A nanobody against a YcgL domain-containing protein

The starting design was a 112-residue nanobody modelled against a YcgL domain-containing protein from Psittacicella, possibly a single domain of it. All structures and outcomes here were computed, and none came from an assay.

Target: MLVSVYVTKDSKFFLYVPFNPKFKNNLELYEDIPTEVKAKFKDGRFIKTINIKEKKLVQISNEEEFNQALANNGFYLFKIDESFVEKQIQQHLKTK

Starting nanobody: EVQLVESGGGLVQAGGSLRLSCVASGINFRSAILAWYRQPPGNERDWVATITPERTYYADSVKGRFTVSRDNAKNTLYLQMNSLEPEDTATYYCWDLVHDIWGQGTLVTVSS

Modelled complex:
Amino acid sequence: MLVSVYVTKDSKFFLYVPFNPKFKNNLELYEDIPTEVKAKFKDGRFIKTINIKEKKLVQISNEEEFNQALANNGFYLFKIDESFVEKQIQQHLKTK
Amino acid sequence: EVQLVESGGGLVQAGGSLRLSCVASGINFRSAILAWYRQPPGNERDWVATITPERTYYADSVKGRFTVSRDNAKNTLYLQMNSLEPEDTATYYCWDLVHDIWGQGTLVTVSS
């Protein structure tokens, strides 16, 4: 499954959506995404498209929550903050 | 285009010091979340330190010996390494969490 990744200008929020080649990375064409979510990304940028079956997303700590959000809502939104950074560090420490 | 380039690695005797640099381009450096990792020869990659706009985190093995800093004007992340020990021998990488991009690495060899 291909997923497109967007980030806000300040790099505090990430948005993941199912890839649609017809939209040419234009978030406004995604009707399932609430207007208030799209507004956060008005001056943001497209980062990449990734095949989530082949590569793990570094920013995703809970794959079940991510998959359910894509299936149920058509997008996944999250904030990078100090709590997320601390979790990412602890995950690296635990895999040792 | 996002790019990270490490430099400053080399051979140093135990007890010595070395400063590594990571020059970033194509990112919003002031808001970046950046990290130093190292990979000892034949071993897995180990976390060293992480810096956010608000604070810095260190692995226990380097606390008090290593200091991370940055120069926003030069888009450069630094790792100051003091009191180096042979177990600090590794290839050191910088990493950008937002873009999930790694530098090419710079080798540090600490001889006894």
């Amino acid at each position: 499954m291909l997923v497109s990744v967007y980030v806000t200008k300040d790099s505090k929020f990430f948005l993941y959506v199912p890839f649609n080649p017809k939209f040419k990375n234009n978030l406004e064409l995604y009707e399932d995404i609430p207007t208030e979510v799209k507004a956060k990304f008005k001056d943001g940028r497209f980062i990449k498209t990734i095949n989530i079956k082949e590569k793990k997303l570094v920013q995703i700590s809970n794959e079940e929550e991510f998959n359910q959000a894509l299936a149920n809502n058509g997008f996944y939104l999250f904030k990078i903050d100090e709590s997320f950074v601390e979790k990412q560090i602890q995950q690296h420490l635990k895999t040792k | 285009e996002v790019q990270l380039v490490e430099s400053g690695g080399g051979l140093v005797q135990a007890g010595g010091s070395l400063r590594l640099s990571c020059v970033a381009s194509g990112i919003n450096f002031r808001s970046a979340i950046l990290a130093w990792y190292r990979q000892p020869p034949g071993n897995e990659r180990d976390w060293v330190a992480t810096i956010t706009p608000e604070r810095t985190y260190y692995a226990d093995s380097v606390k008090g010996r290593f200091t991370v800093s940055r120069d926003n004007a030069k888009n450069t992340l630094y790792l100051q390494m003091n009191s180096l020990e042979p177990e600090d021998t590794a290839t050191y990488y910088c990493w950008d969490l937002v873009h999930d991009i790694w530098g090419q690495g710079t080798l540090v060899t600490v001889s006894s």

Residues are numbered sequentially along each chain, not by an antibody scheme. The nanobody's CDR1 met the target's loop at K9 and D10. CDR2 and the framework residues Y37 and W47 lay along the target helix carrying E82, V85, I89 and H92, while CDR3 reached the target's strand residues V7, F14 and I47. Each change below was made to the nanobody, on the best design so far.

Against the starting design, N28F was predicted to make a better binder, and it was kept. In CDR1, the asparagine had hydrogen-bonded to the backbone of the target's K9. The phenylalanine instead lay against K9 and R45, whose long side chains probably offered a ring useful nonpolar surface.

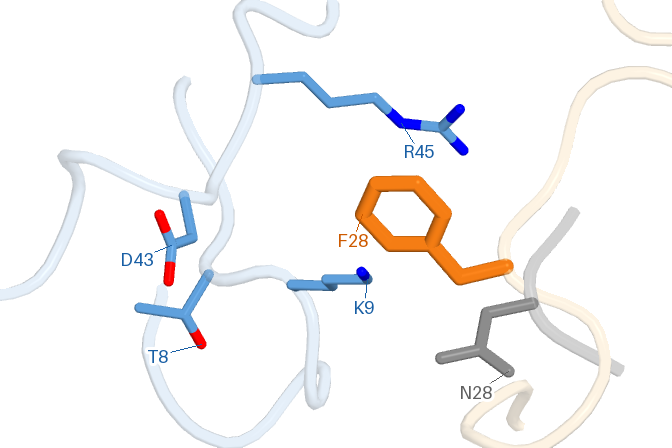
N28F near the target's T8, K9, D43 and R45, with the old side chain gray, the new one orange and target residues blue. Dashes in these pictures mark polar contacts in a single prediction; only those that persist from model to model count as bonds in the text.

Mutant Y57I had diminished predicted binding and was dropped. The CDR2 tyrosine had covered V85, E86 and I89 on the target helix, whereas isoleucine only grazed V85. The smaller side chain seemed unable to span that surface.

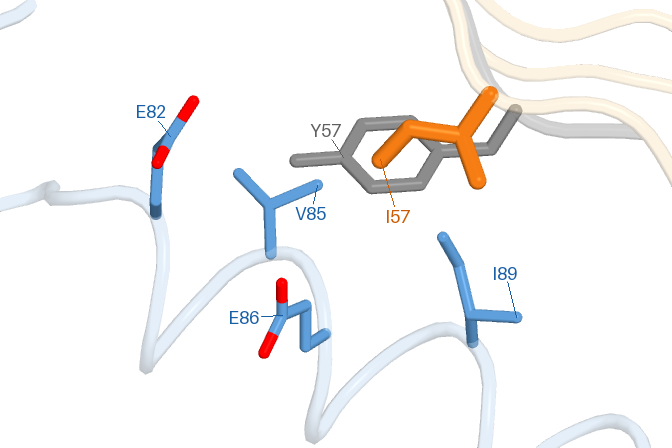
Y57I beside the target's E82, V85, E86 and I89.

The thing to know about W95Y was that it strengthened the modelled interaction, so it was carried forward. The CDR3 tryptophan had rested on the target's V58, and the tyrosine held no lasting contact in this model. The benefit may have been indirect: the nanobody's I33 met the target's V85 and its D100 formed a salt bridge with the target's K48, though other contacts were lost.

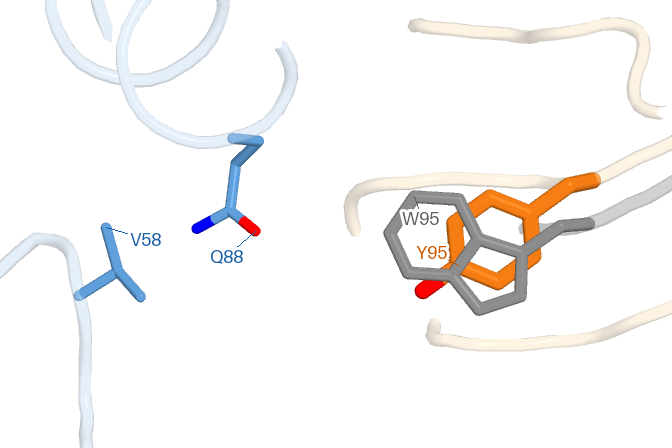
W95Y with the target's V58 and Q88.

With the reversion F28N, predicted binding came out far weaker than for the best design so far, and F28 stayed. The ring had leaned on the target's K9, while asparagine only brushed K9 and R45. This supported the idea that broad packing mattered here.

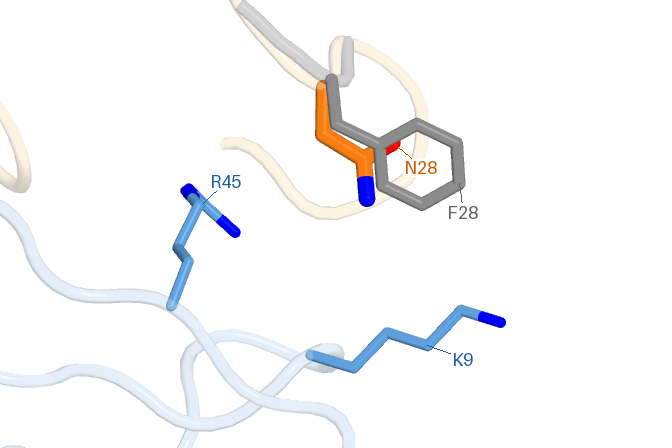
F28N near the target's K9 and R45, with the old binder laid onto the new pose.

Next came S31Y, predicted to do little to binding, and it was not adopted. The CDR1 serine had touched the target's D10. Tyrosine touched both K9 and D10, and its backbone hydrogen-bonded to the target's S11, but the added contact brought no evident benefit.

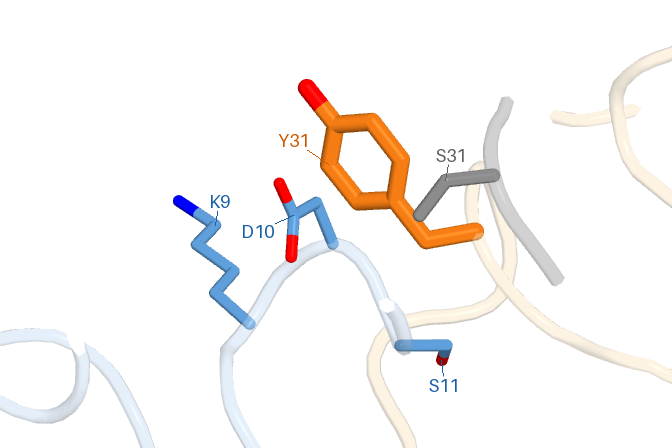
S31Y at the target's K9, D10 and S11.

Against the best design so far, L97R was predicted to leave a far poorer binder, and it was discarded. The CDR3 leucine had sat against the target's V85 and Q88. The mutant could not be placed with confidence, so its contacts were unknown. A long, charged side chain was plausibly a poor match for this partly nonpolar helix face.

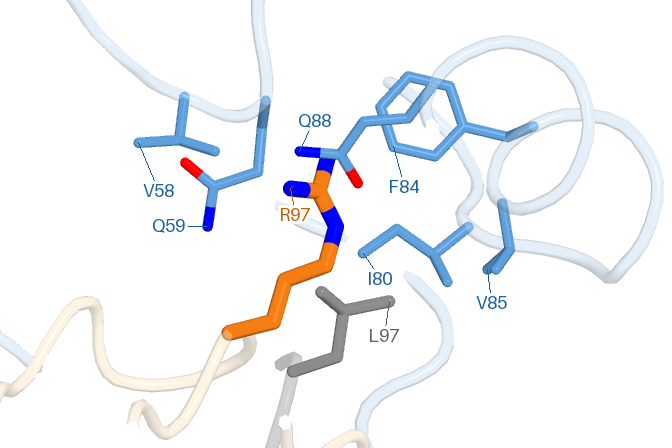
L97R with the target's V58, Q59, I80, F84, V85 and Q88.

Mutant V98P showed sharply diminished predicted binding and was set aside. Valine in CDR3 had nestled against the target's V7 and F14, while proline met F14 and I80. The nanobody shifted, and CDR1 lost contacts with the target's K9, D10 and R45. Proline's constrained backbone may have reshaped the loop.

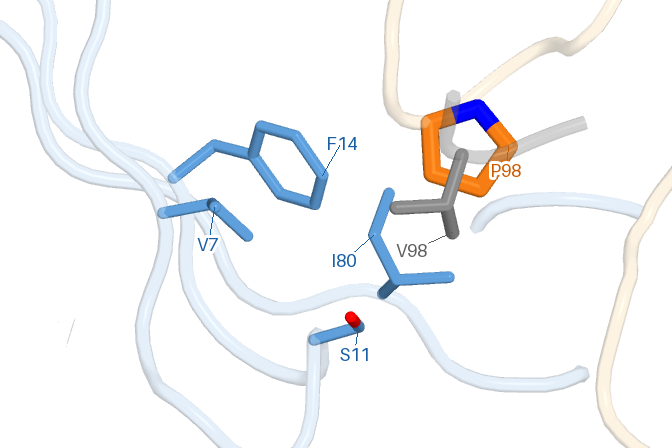
V98P among the target's V7, S11, F14 and I80.

What stood out about V98I was a stronger modelled interaction, and the change was kept. Isoleucine retained valine's contacts with the target's V7 and F14 and also reached S11 and I80. The nanobody's S31 gained a hydrogen bond to S11 as well. An extra carbon on the same beta-branched frame probably filled this hydrophobic patch more completely.

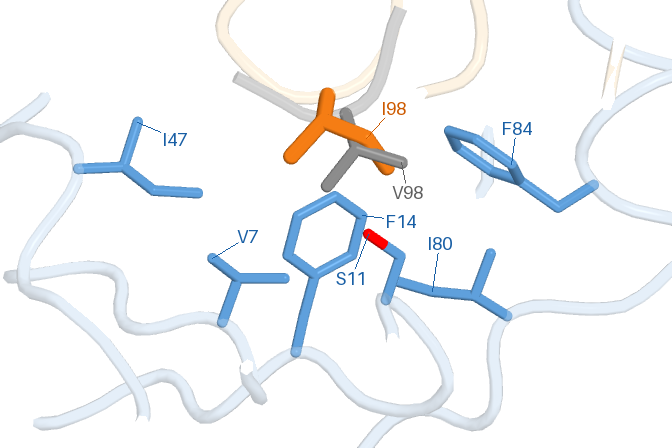
V98I among the target's V7, S11, F14, I47, I80 and F84.

With I98Q, predicted binding came out far weaker, so I98 remained. Glutamine still touched the target's F14 and I80 but lost V7 and S11. The nanobody moved, taking F28 off the target's K9, G44 and R45. A polar amide likely suited these nonpolar surroundings badly.

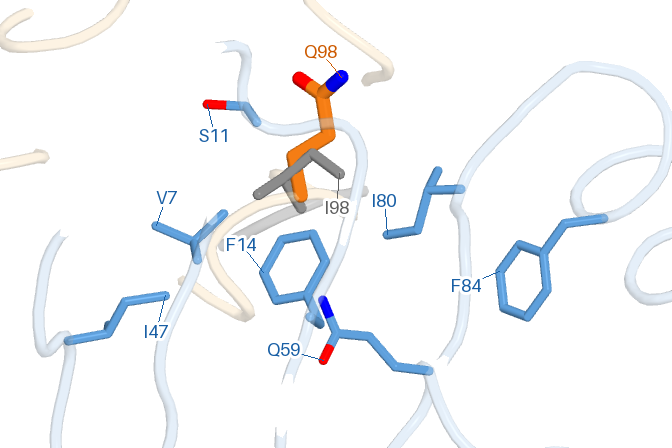
I98Q with the target's V7, S11, F14, I47, Q59, I80 and F84.

For H99D, the prediction was enhanced binding, and it joined the design. The CDR3 histidine had rested on the target's I47, whereas aspartate formed a salt bridge with R45. That charge pair apparently outweighed both the lost packing and a lost hydrogen bond from the backbone of the nanobody's G26 to R45.

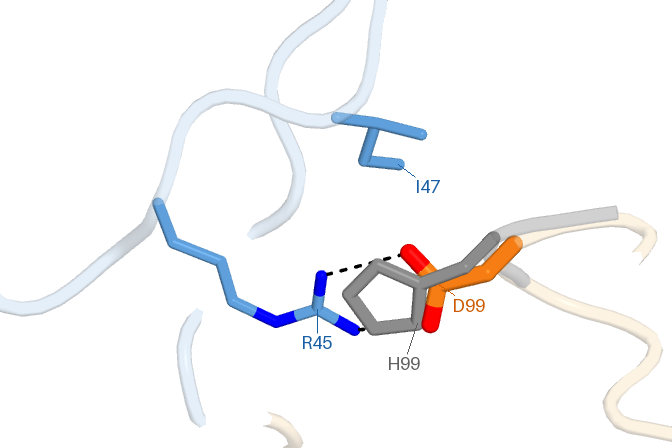
H99D beside the target's R45 and I47.

I98L was predicted to give a far poorer binder than the best design so far and was dropped. Of isoleucine's contacts with the target's V7, F14 and I80, leucine kept only F14. The two side chains are equal in size and similarly hydrophobic, so the position of the branch seemed to matter.

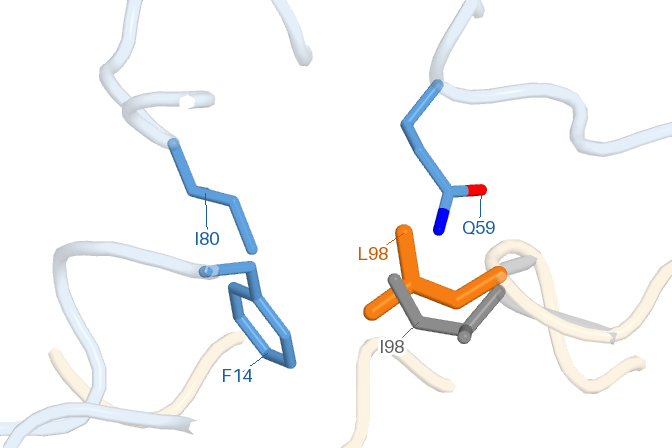
I98L near the target's F14, Q59 and I80, with the old binder laid onto the new pose.

Mutant S31I had greatly diminished predicted binding and was not kept. By now the serine hydrogen-bonded to the target's S11 and to the backbone of K9. Isoleucine lost those bonds and retained only the contact with D10. Since tyrosine had been tolerated on an earlier design while bonding to S11 through its backbone, lost hydrogen bonding was a likelier cause than size alone.

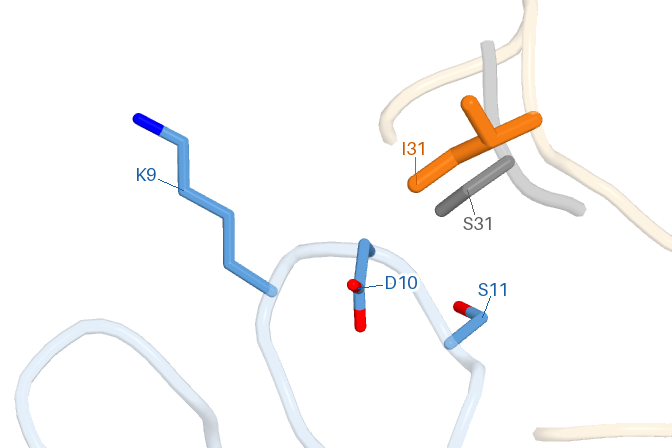
S31I at the target's K9, D10 and S11.

The main point about I98G was that it greatly weakened the modelled interaction, and it was discarded. Glycine gave up the packing on the target's V7, F14 and I80, making only a backbone hydrogen bond to Q59. The nanobody again shifted and CDR1 lost contacts with the target's K9 and D10, suggesting that the side chain at 98 helped hold the whole pose.

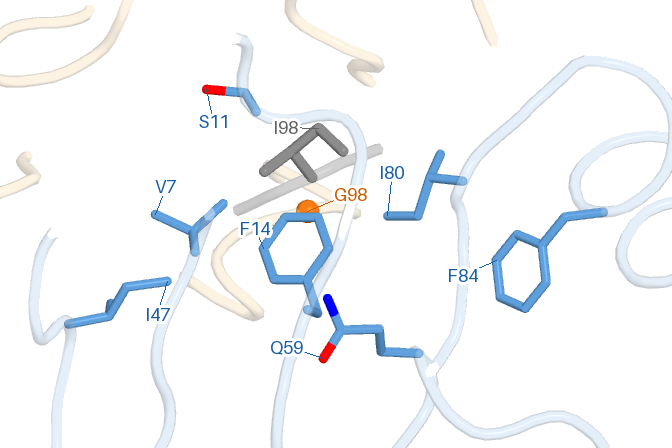
I98G with the target's V7, S11, F14, I47, Q59, I80 and F84.

With F28D, predicted binding came out far weaker, and the phenylalanine was retained. At this stage the ring covered the target's T8, K9, G44 and R45, while aspartate touched only K9. A negative charge near these basic residues formed no salt bridge and apparently could not replace the ring's surface.

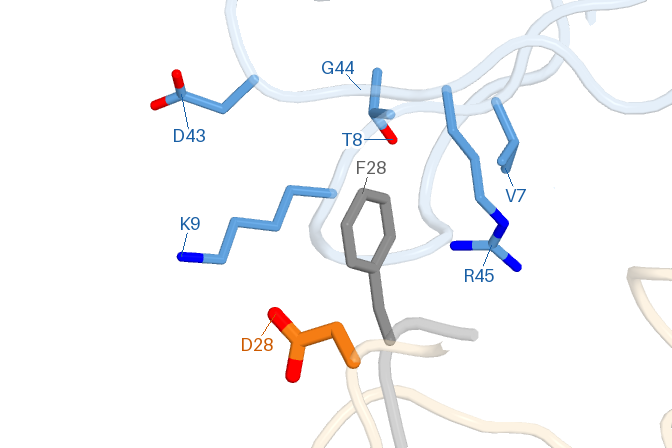
F28D with the target's V7, T8, K9, D43, G44 and R45.

The call on D99E was much reduced predicted binding, so D99 stayed. Both acids formed a salt bridge with the target's R45, and the contacts did not explain the difference. Glutamate's extra length and flexibility may have carried a cost.

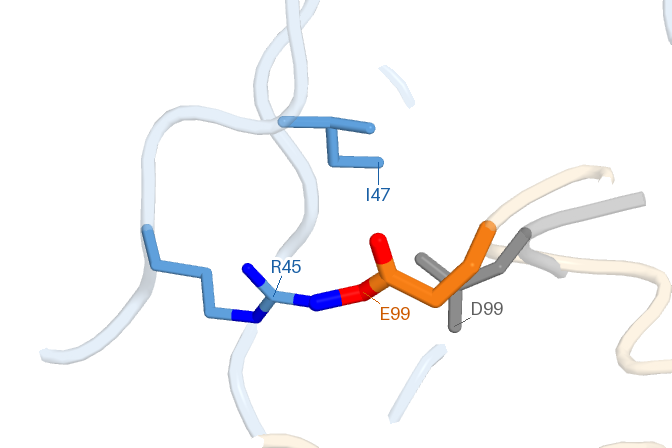
D99E beside the target's R45 and I47.

Against the best design so far, I27D was predicted to leave a far poorer binder and was set aside. The CDR1 isoleucine had leaned on the target's R45, and aspartate found no stable partner despite the opposite charge. The nanobody's F28 and S31 also lost contacts with the target's K9 and D10, so I27 may have helped seat the loop.

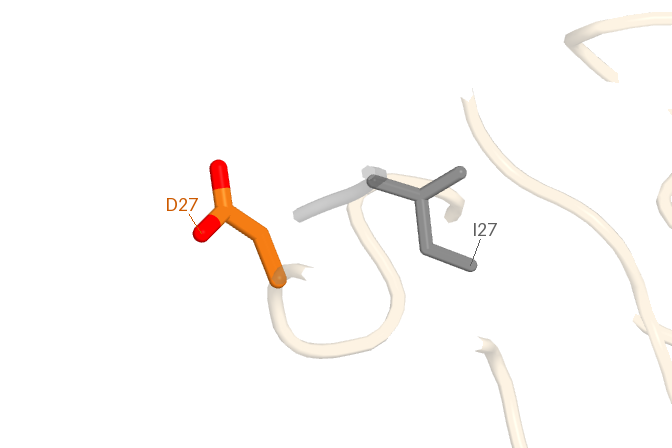
I27D, with the old binder laid onto the new pose and no target residue close enough to be drawn.

Mutant F28R showed diminished predicted binding and was not carried forward. Arginine kept the ring's contacts with the target's K9 and G44 and hydrogen-bonded to the backbone of D43, but lost T8 and R45. Its long chain probably replaced part of the packing, while its charge may have been unwelcome beside K9 and R45.

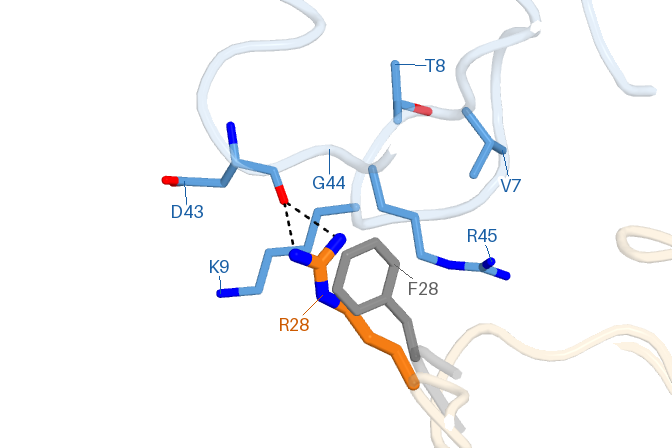
F28R with the target's V7, T8, K9, D43, G44 and R45.

The best design overall carried N28F, W95Y, V98I and H99D. It was predicted to bind far better than the start, and its interface was modelled with confidence.

Final nanobody: EVQLVESGGGLVQAGGSLRLSCVASGIFFRSAILAWYRQPPGNERDWVATITPERTYYADSVKGRFTVSRDNAKNTLYLQMNSLEPEDTATYYCYDLIDDIWGQGTLVTVSS

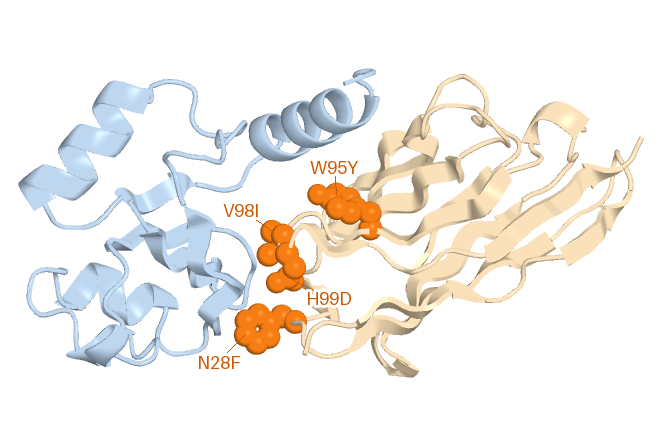
The final complex, with the target pale blue, the nanobody pale orange and the side chains that differ from the start as orange spheres.

For this target, the predictions favored a beta-branched hydrophobic residue at nanobody position 98, ideally isoleucine, against the target's V7, F14 and I80. In CDR1 they favored I27 against the target's R45, an aromatic ring at 28 across its T8, K9, G44 and R45, and a residue at 31 able to hydrogen-bond to its K9 to S11 loop, for which serine sufficed. Along the target helix they favored Y57 on V85, L97 on V85 and Q88, and tyrosine over tryptophan at 95, where it hydrogen-bonded to the target's H92 in the final model. Aspartate was preferred at 99, pairing with the target's R45. The nanobody's D100 and R55 also paired with the target's K48 and E82, though neither was varied.

The predictions argued against leucine, proline, glutamine or glycine at 98, asparagine or a charge at 28, isoleucine at 31 or 57, arginine at 97, aspartate at 27 and glutamate at 99. Matching the target's charge or hydrophobicity was not enough in these models, where a side chain's length and shape also appeared to count.